The target is the DUF2442 domain-containing protein from Lentzea albidocapillata.

Target sequence: MTSAQETTNQPQQRRRIECKDALGRARTLEVFLNDEGRLCLSVPVGGSAQLDWFDVDVLSAYVDVLRRQMPGTGAW

Starting nanobody, numbered sequentially along the chain: QVQLVESGGGLVRTGGSLRLSCAASGSFSRISMVKWYRQAPGLQREWIATIIREDDIFYASSVEGRFTGSRENEETVYLYLNNLEPEDTAVYYCEVSIRALRRDYWGQGTQVTVSS

Every structure and binding outcome described here is a computational prediction rather than a measurement.

## Design 1: F58→E

The mutation F58→E, in the binder's CDR2, ranks lower than the starting nanobody, which serves as the baseline. The phenylalanine ring rests against target R15, Y62 and V65, whereas the glutamate variant cannot be placed on the target with confidence. Although a carboxylate might pair with R15, it is probably a poor substitute for a ring beside tyrosine and valine.

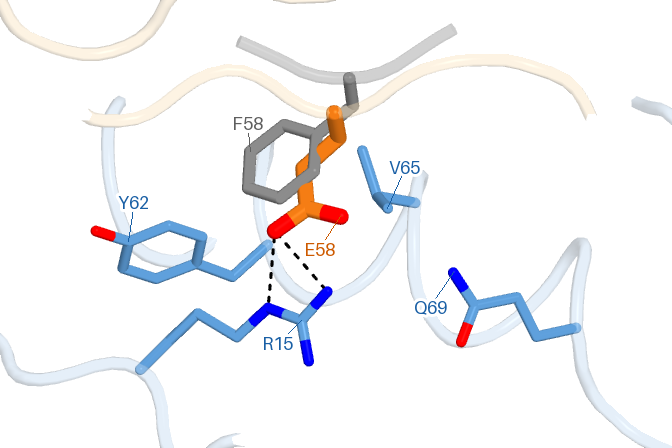
F58→E, with the old side chain in gray, the new one in orange, and target R15, Y62, V65 and Q69 in blue. In every panel, a dashed line is a polar contact in that particular model; the text counts only contacts that most of the models share.

## Design 2: S32→T

With S32→T in CDR1, predicted binding is essentially unchanged. Serine and threonine both lie against target F54, although the binder shifts its pose. The added methyl group brings no evident benefit, so the baseline keeps serine.

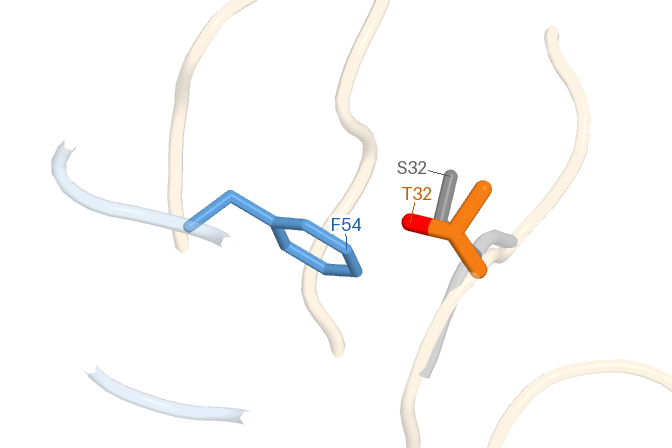
S32→T beside target F54, with the old binder laid onto the new pose.

## Design 3: R53→S

The CDR2 mutation R53→S ranks about level with the baseline and is not adopted. Arginine forms a hydrogen bond to target Y62, while the much shorter serine makes no consistent contact. In this background, that bond appears dispensable.

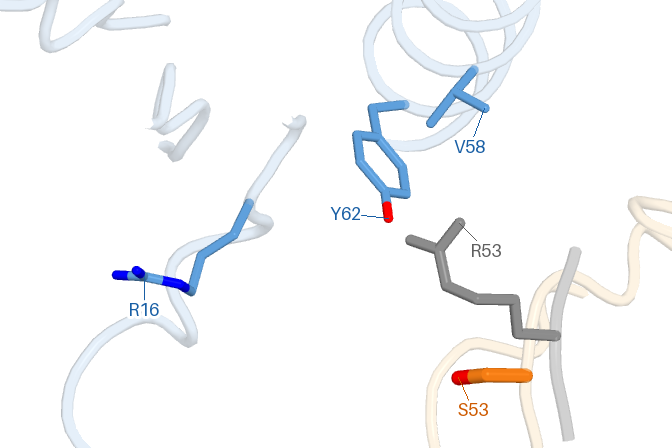
R53→S near target R16, V58 and Y62.

## Design 4: R99→N

In CDR3, R99→N is computed to be neutral. The salt bridge to target D52 is lost, but asparagine keeps the contact with target F54 and also meets W53. Elsewhere, binder M33 and I52 reach target V58, and binder S97 gains a hydrogen bond to target D57. These gains may offset the lost charge pair. The baseline is retained.

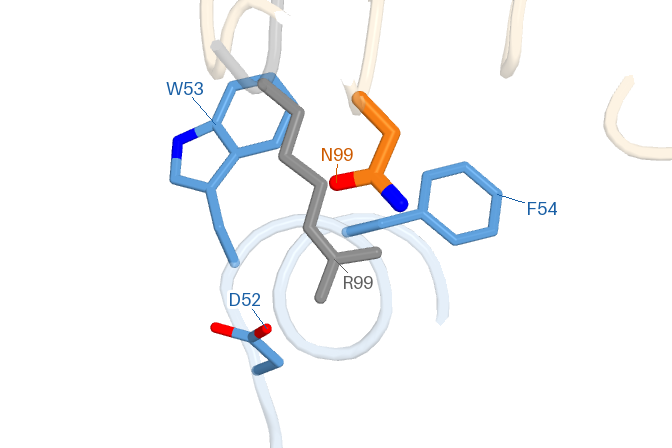
R99→N with target D52, W53 and F54.

## Design 5: F58→Q

Predicted binding is reduced by F58→Q in CDR2. The ring's contacts with target R15, Y62 and V65 give way to an uncertain binding pose. Glutamine resembles glutamate but is uncharged, so the result with both suggests that the problem is loss of the ring rather than charge alone. Phenylalanine stays.

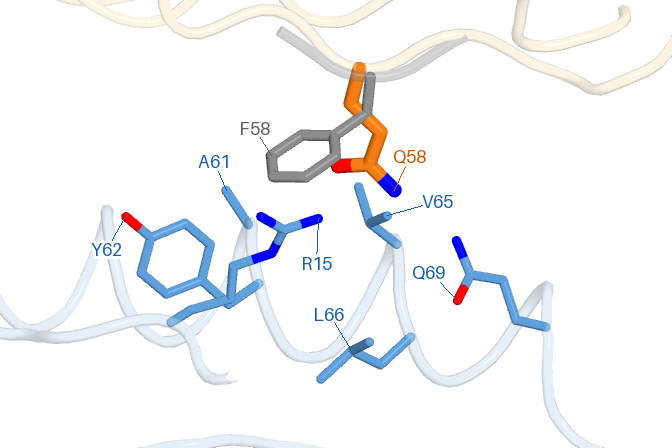
F58→Q laid onto the earlier design's pose, with target R15, A61, Y62, V65, L66 and Q69.

## Design 6: R102→K

The CDR3 mutation R102→K leaves predicted binding unchanged and is not carried forward. Both long, positively charged side chains lie against target W53, a suitable partner for either because of its broad aromatic face. A new contact between binder M33 and target V58 brings no clear advantage.

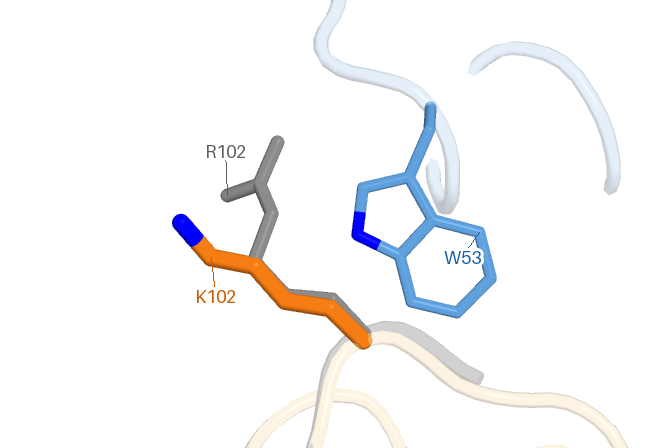
R102→K beside target W53, with the old binder laid onto the new pose.

## Design 7: D104→H

With D104→H in CDR3, the design ranks far higher and becomes the baseline. Aspartate has no lasting contact with the target, whereas histidine sits against target D57 and forms a hydrogen bond to it. The mutation plausibly removes repulsion between carboxylates while supplying a hydrogen-bond donor.

Other contacts appear too: binder S97 forms a hydrogen bond to target D57, binder M33 meets target V58, and E64 in the binder's framework bonds to target N9.

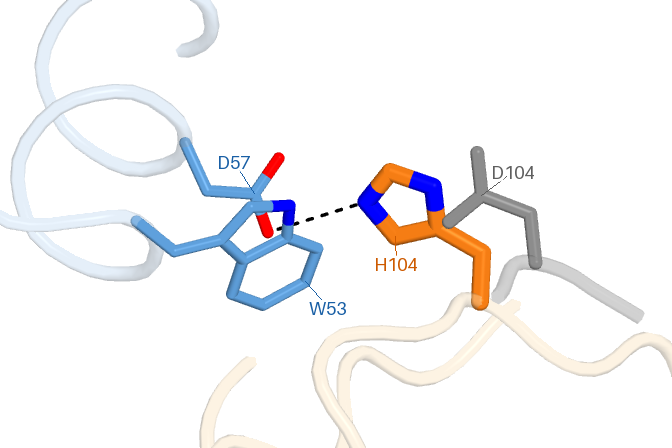
D104→H near target W53 and D57.

## Design 8: H104→I

At the same position, H104→I is computed to be unfavorable, so histidine stays. Isoleucine only grazes target D57, and its side chain cannot form a hydrogen bond. Binder M33 and I52 also lose contact with target A61, and binder E64 loses its bond to target N9. Removing the negative charge therefore seems to explain only part of histidine's benefit at most.

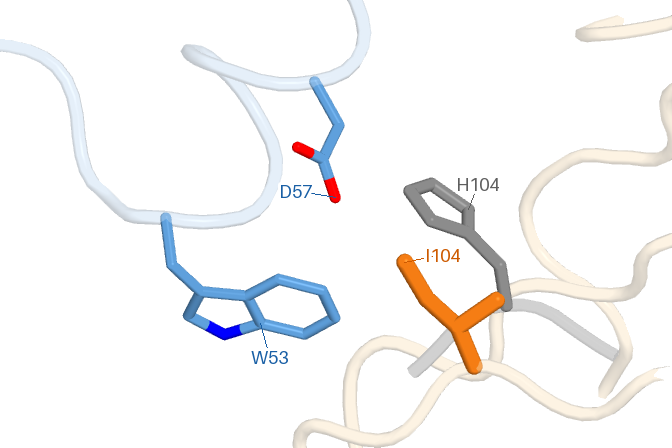
H104→I near target W53 and D57.

## Design 9: M33→W

Predicted binding is improved by M33→W in CDR1, which joins H104 in the baseline. Methionine touches target F54, D57, V58 and A61. Tryptophan concentrates on D57 and A61 and donates a hydrogen bond to D57. Its nonpolar ring and indole NH seem well matched to a helix surface that sets alanine beside aspartate.

Binder S32 also gains a hydrogen bond to target D57, binder K35 a salt bridge to target D64, and binder T50 a contact with target V65. In exchange, binder W47 leaves target V65, binder E64 loses its bond to target N9, and H104 no longer rests against D57. The benefit may come from this wider rearrangement as well.

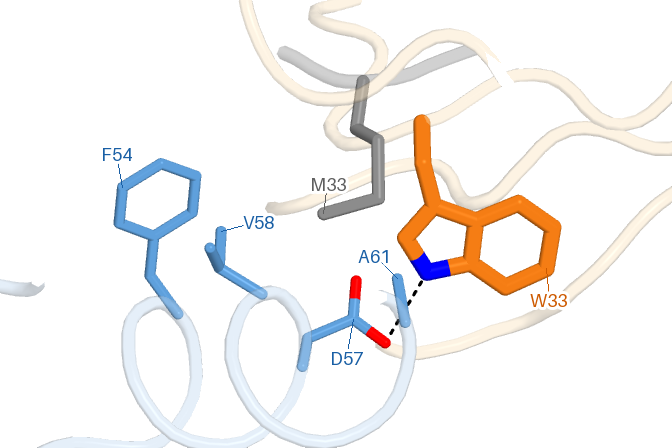
M33→W with target F54, D57, V58 and A61.

## Design 10: R102→K

Applied to the updated baseline, R102→K again ranks about the same. Lysine preserves the contact with target W53, and binder E64 loses a hydrogen bond to the backbone of target T8 at no apparent cost. Arginine is kept, although either residue seems to serve.

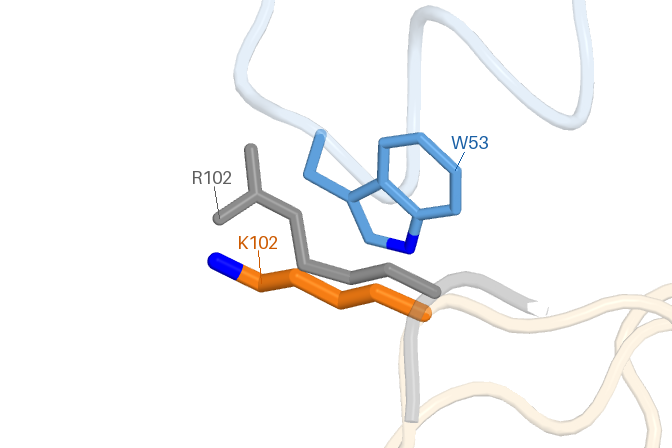
R102→K beside target W53.

## Design 11: R53→S

In the background containing W33 and H104, R53→S ranks lower and is set aside. Here arginine lies along target V58 and Y62, with hydrogen bonds to Y62 and the backbone of target R16. Serine sustains none of these, and binder S32 loses its bond to target D57. A mutation that is neutral in design 3 thus becomes costly, probably because arginine now does more at the interface.

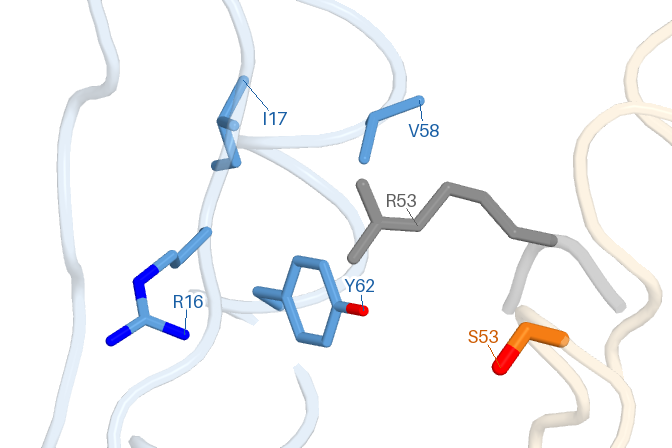
R53→S with target R16, I17, V58 and Y62.

## Design 12: I52→W

The CDR2 mutation I52→W is computed to be strongly unfavorable. Isoleucine fits against A61 and Y62 on the target helix, but with tryptophan no reliable pose emerges. The bulky indole may simply lack room, though an uncertain structure cannot establish this. Isoleucine is retained.

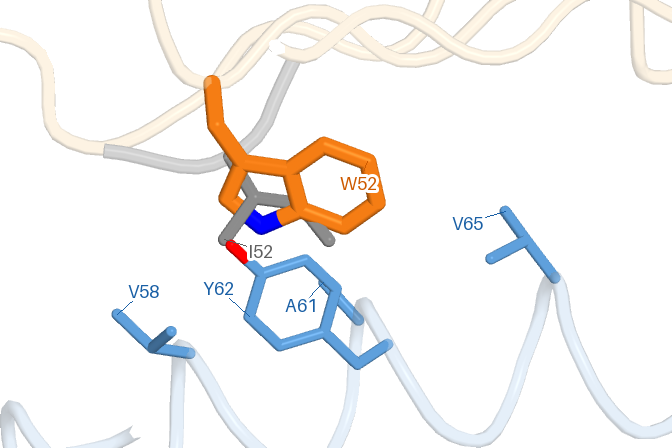
I52→W near target V58, A61, Y62 and V65.

## Design 13: K35→N

With K35→N in CDR1, predicted binding is reduced. Lysine forms a salt bridge with target D64, while the shorter, neutral asparagine finds no stable partner. Binder E64 also trades its bond to the target T8 backbone for one to N9. The missing charge pair is the likely cost, and lysine stays.

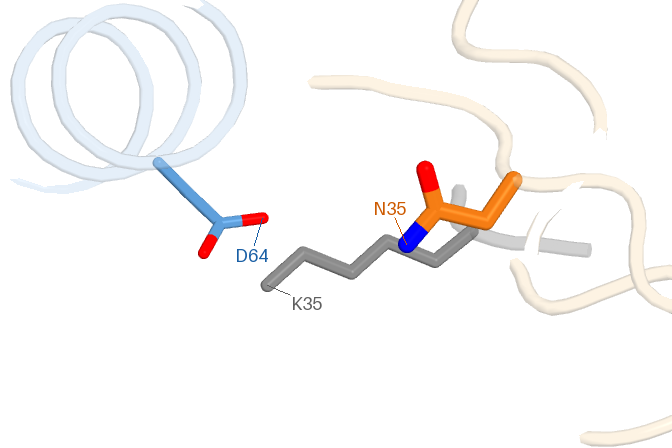
K35→N beside target D64.

## Design 14: R102→G

The design carrying R102→G in CDR3 ranks lower, leaving the baseline in place. Glycine has no side chain to lay against target W53. Hydrogen bonds from binder S32 and W33 to target D57 also disappear, as does that from binder E64 to target T8. Since lysine is tolerated, this position seems to need a long, perhaps positive, side chain. Glycine may also loosen the loop.

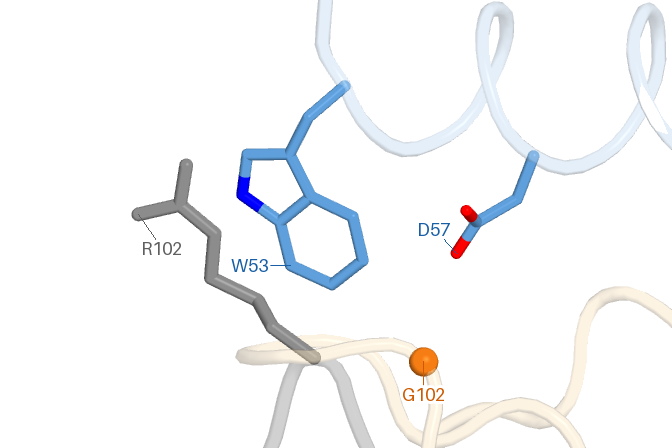
R102→G near target W53 and D57.

## Design 15: F58→I

Predicted binding is greatly reduced by F58→I in CDR2. In this baseline, phenylalanine spans target N9, R15, Y62 and V65, but isoleucine reaches only V65. The bond from binder E64 to target T8 is lost too. Hydrophobicity alone appears insufficient, and the mutation is dropped.

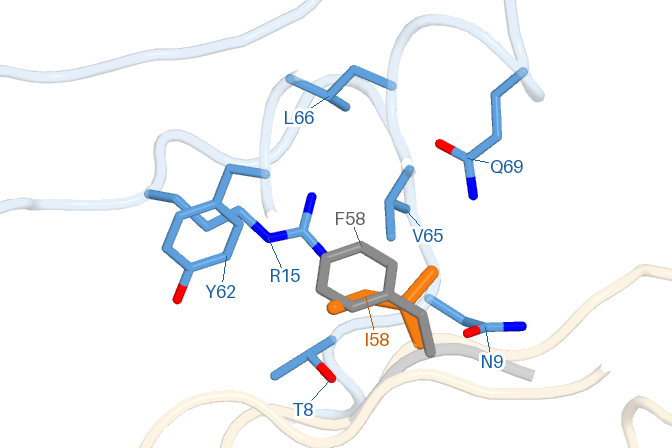
F58→I with target T8, N9, R15, Y62, V65, L66 and Q69.

## Design 16: F58→L

The mutation F58→L ranks far lower as well. Of the ring's partners, leucine keeps only target V65. Binder W47 gains contact with V65, and binder Y59 and E64 with target N9, but binder S32 loses its hold on target F54 and D57. Together, the polar and aliphatic replacements suggest that this site favors a broad, flat aromatic ring. F58 remains.

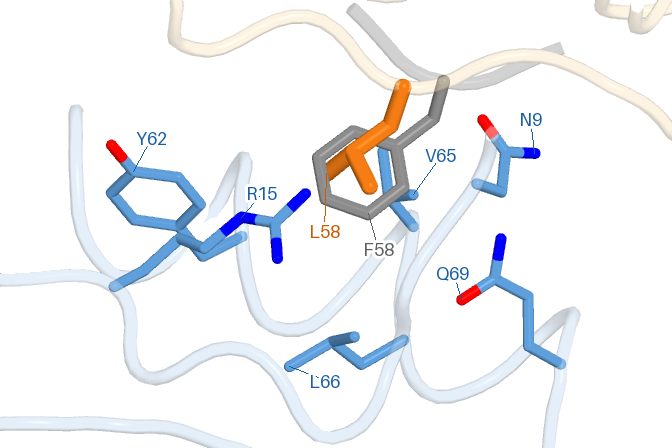
F58→L with target N9, R15, Y62, V65, L66 and Q69.

## Design 17: S32→Y

In CDR1, S32→Y is computed to be unfavorable and is not kept. Tyrosine still touches target F54 but lacks serine's hydrogen bond to target D57, presumably because its hydroxyl sits much farther from the backbone. Binder R53 also parts from target V58, and binder E64 loses its bond to target T8. Threonine's earlier neutral result fits a preference for a small hydroxyl-bearing residue.

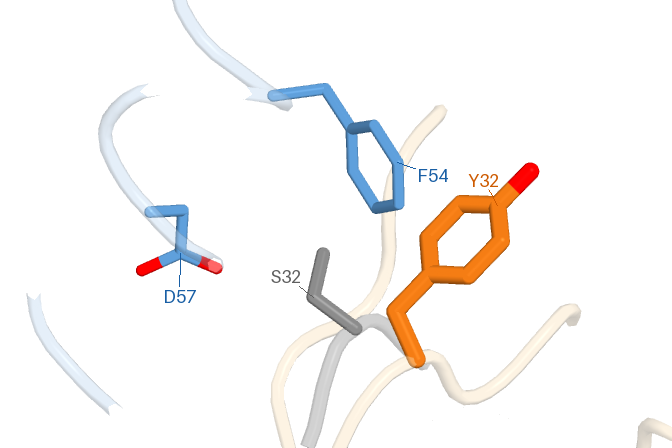
S32→Y beside target F54 and D57.

## Design 18: S97→G

The CDR3 mutation S97→G ranks lower, so serine is retained. Its hydrogen bond to target D57 dwindles to a marginal contact with glycine, and binder E64 again loses its bond to target T8. The small hydroxyl group appears to be a useful part of the polar network around D57.

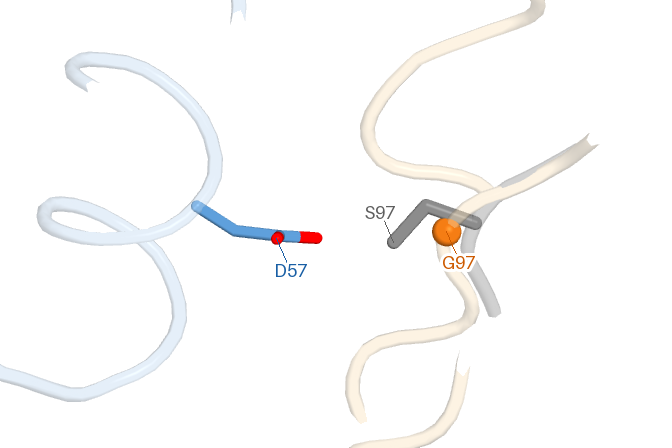
S97→G beside target D57.

## What the target favors

The best design overall is design 9, which carries M33→W and D104→H. It ranks far higher than the starting nanobody, and its interface is predicted with moderate confidence.

Final sequence: QVQLVESGGGLVRTGGSLRLSCAASGSFSRISWVKWYRQAPGLQREWIATIIREDDIFYASSVEGRFTGSRENEETVYLYLNNLEPEDTAVYYCEVSIRALRRHYWGQGTQVTVSS

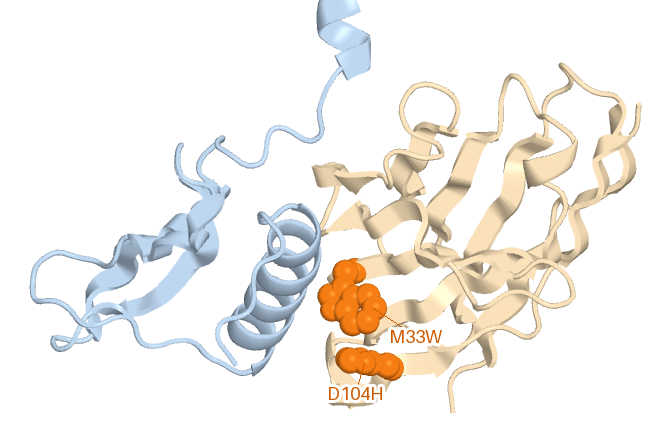
The final complex, with the target in pale blue, the binder in pale orange, and the side chains changed by M33→W and D104→H as orange spheres.

The predictions favor hydrogen-bond donors around target D57: small hydroxyl-bearing residues at binder positions 32 and 97, and tryptophan at 33. At binder position 104, histidine is preferred to aspartate or isoleucine, although it has no steady target contact in the final model.

Around target Y62 and V65, the favored binder residues are phenylalanine at 58, the compact isoleucine at 52 and, once W33 and H104 are present, the far-reaching arginine at 53. Lysine at binder position 35 complements target D64, and either arginine or lysine at 102 suits target W53.

For predicted binding, the costliest changes are aliphatic replacements at 58 and tryptophan at 52. The predictions also argue against glutamate or glutamine at 58, a negative charge at 104, a bulky ring at 32, and cutting back the side chains at 35, 53, 97 or 102 until they no longer reach their partners.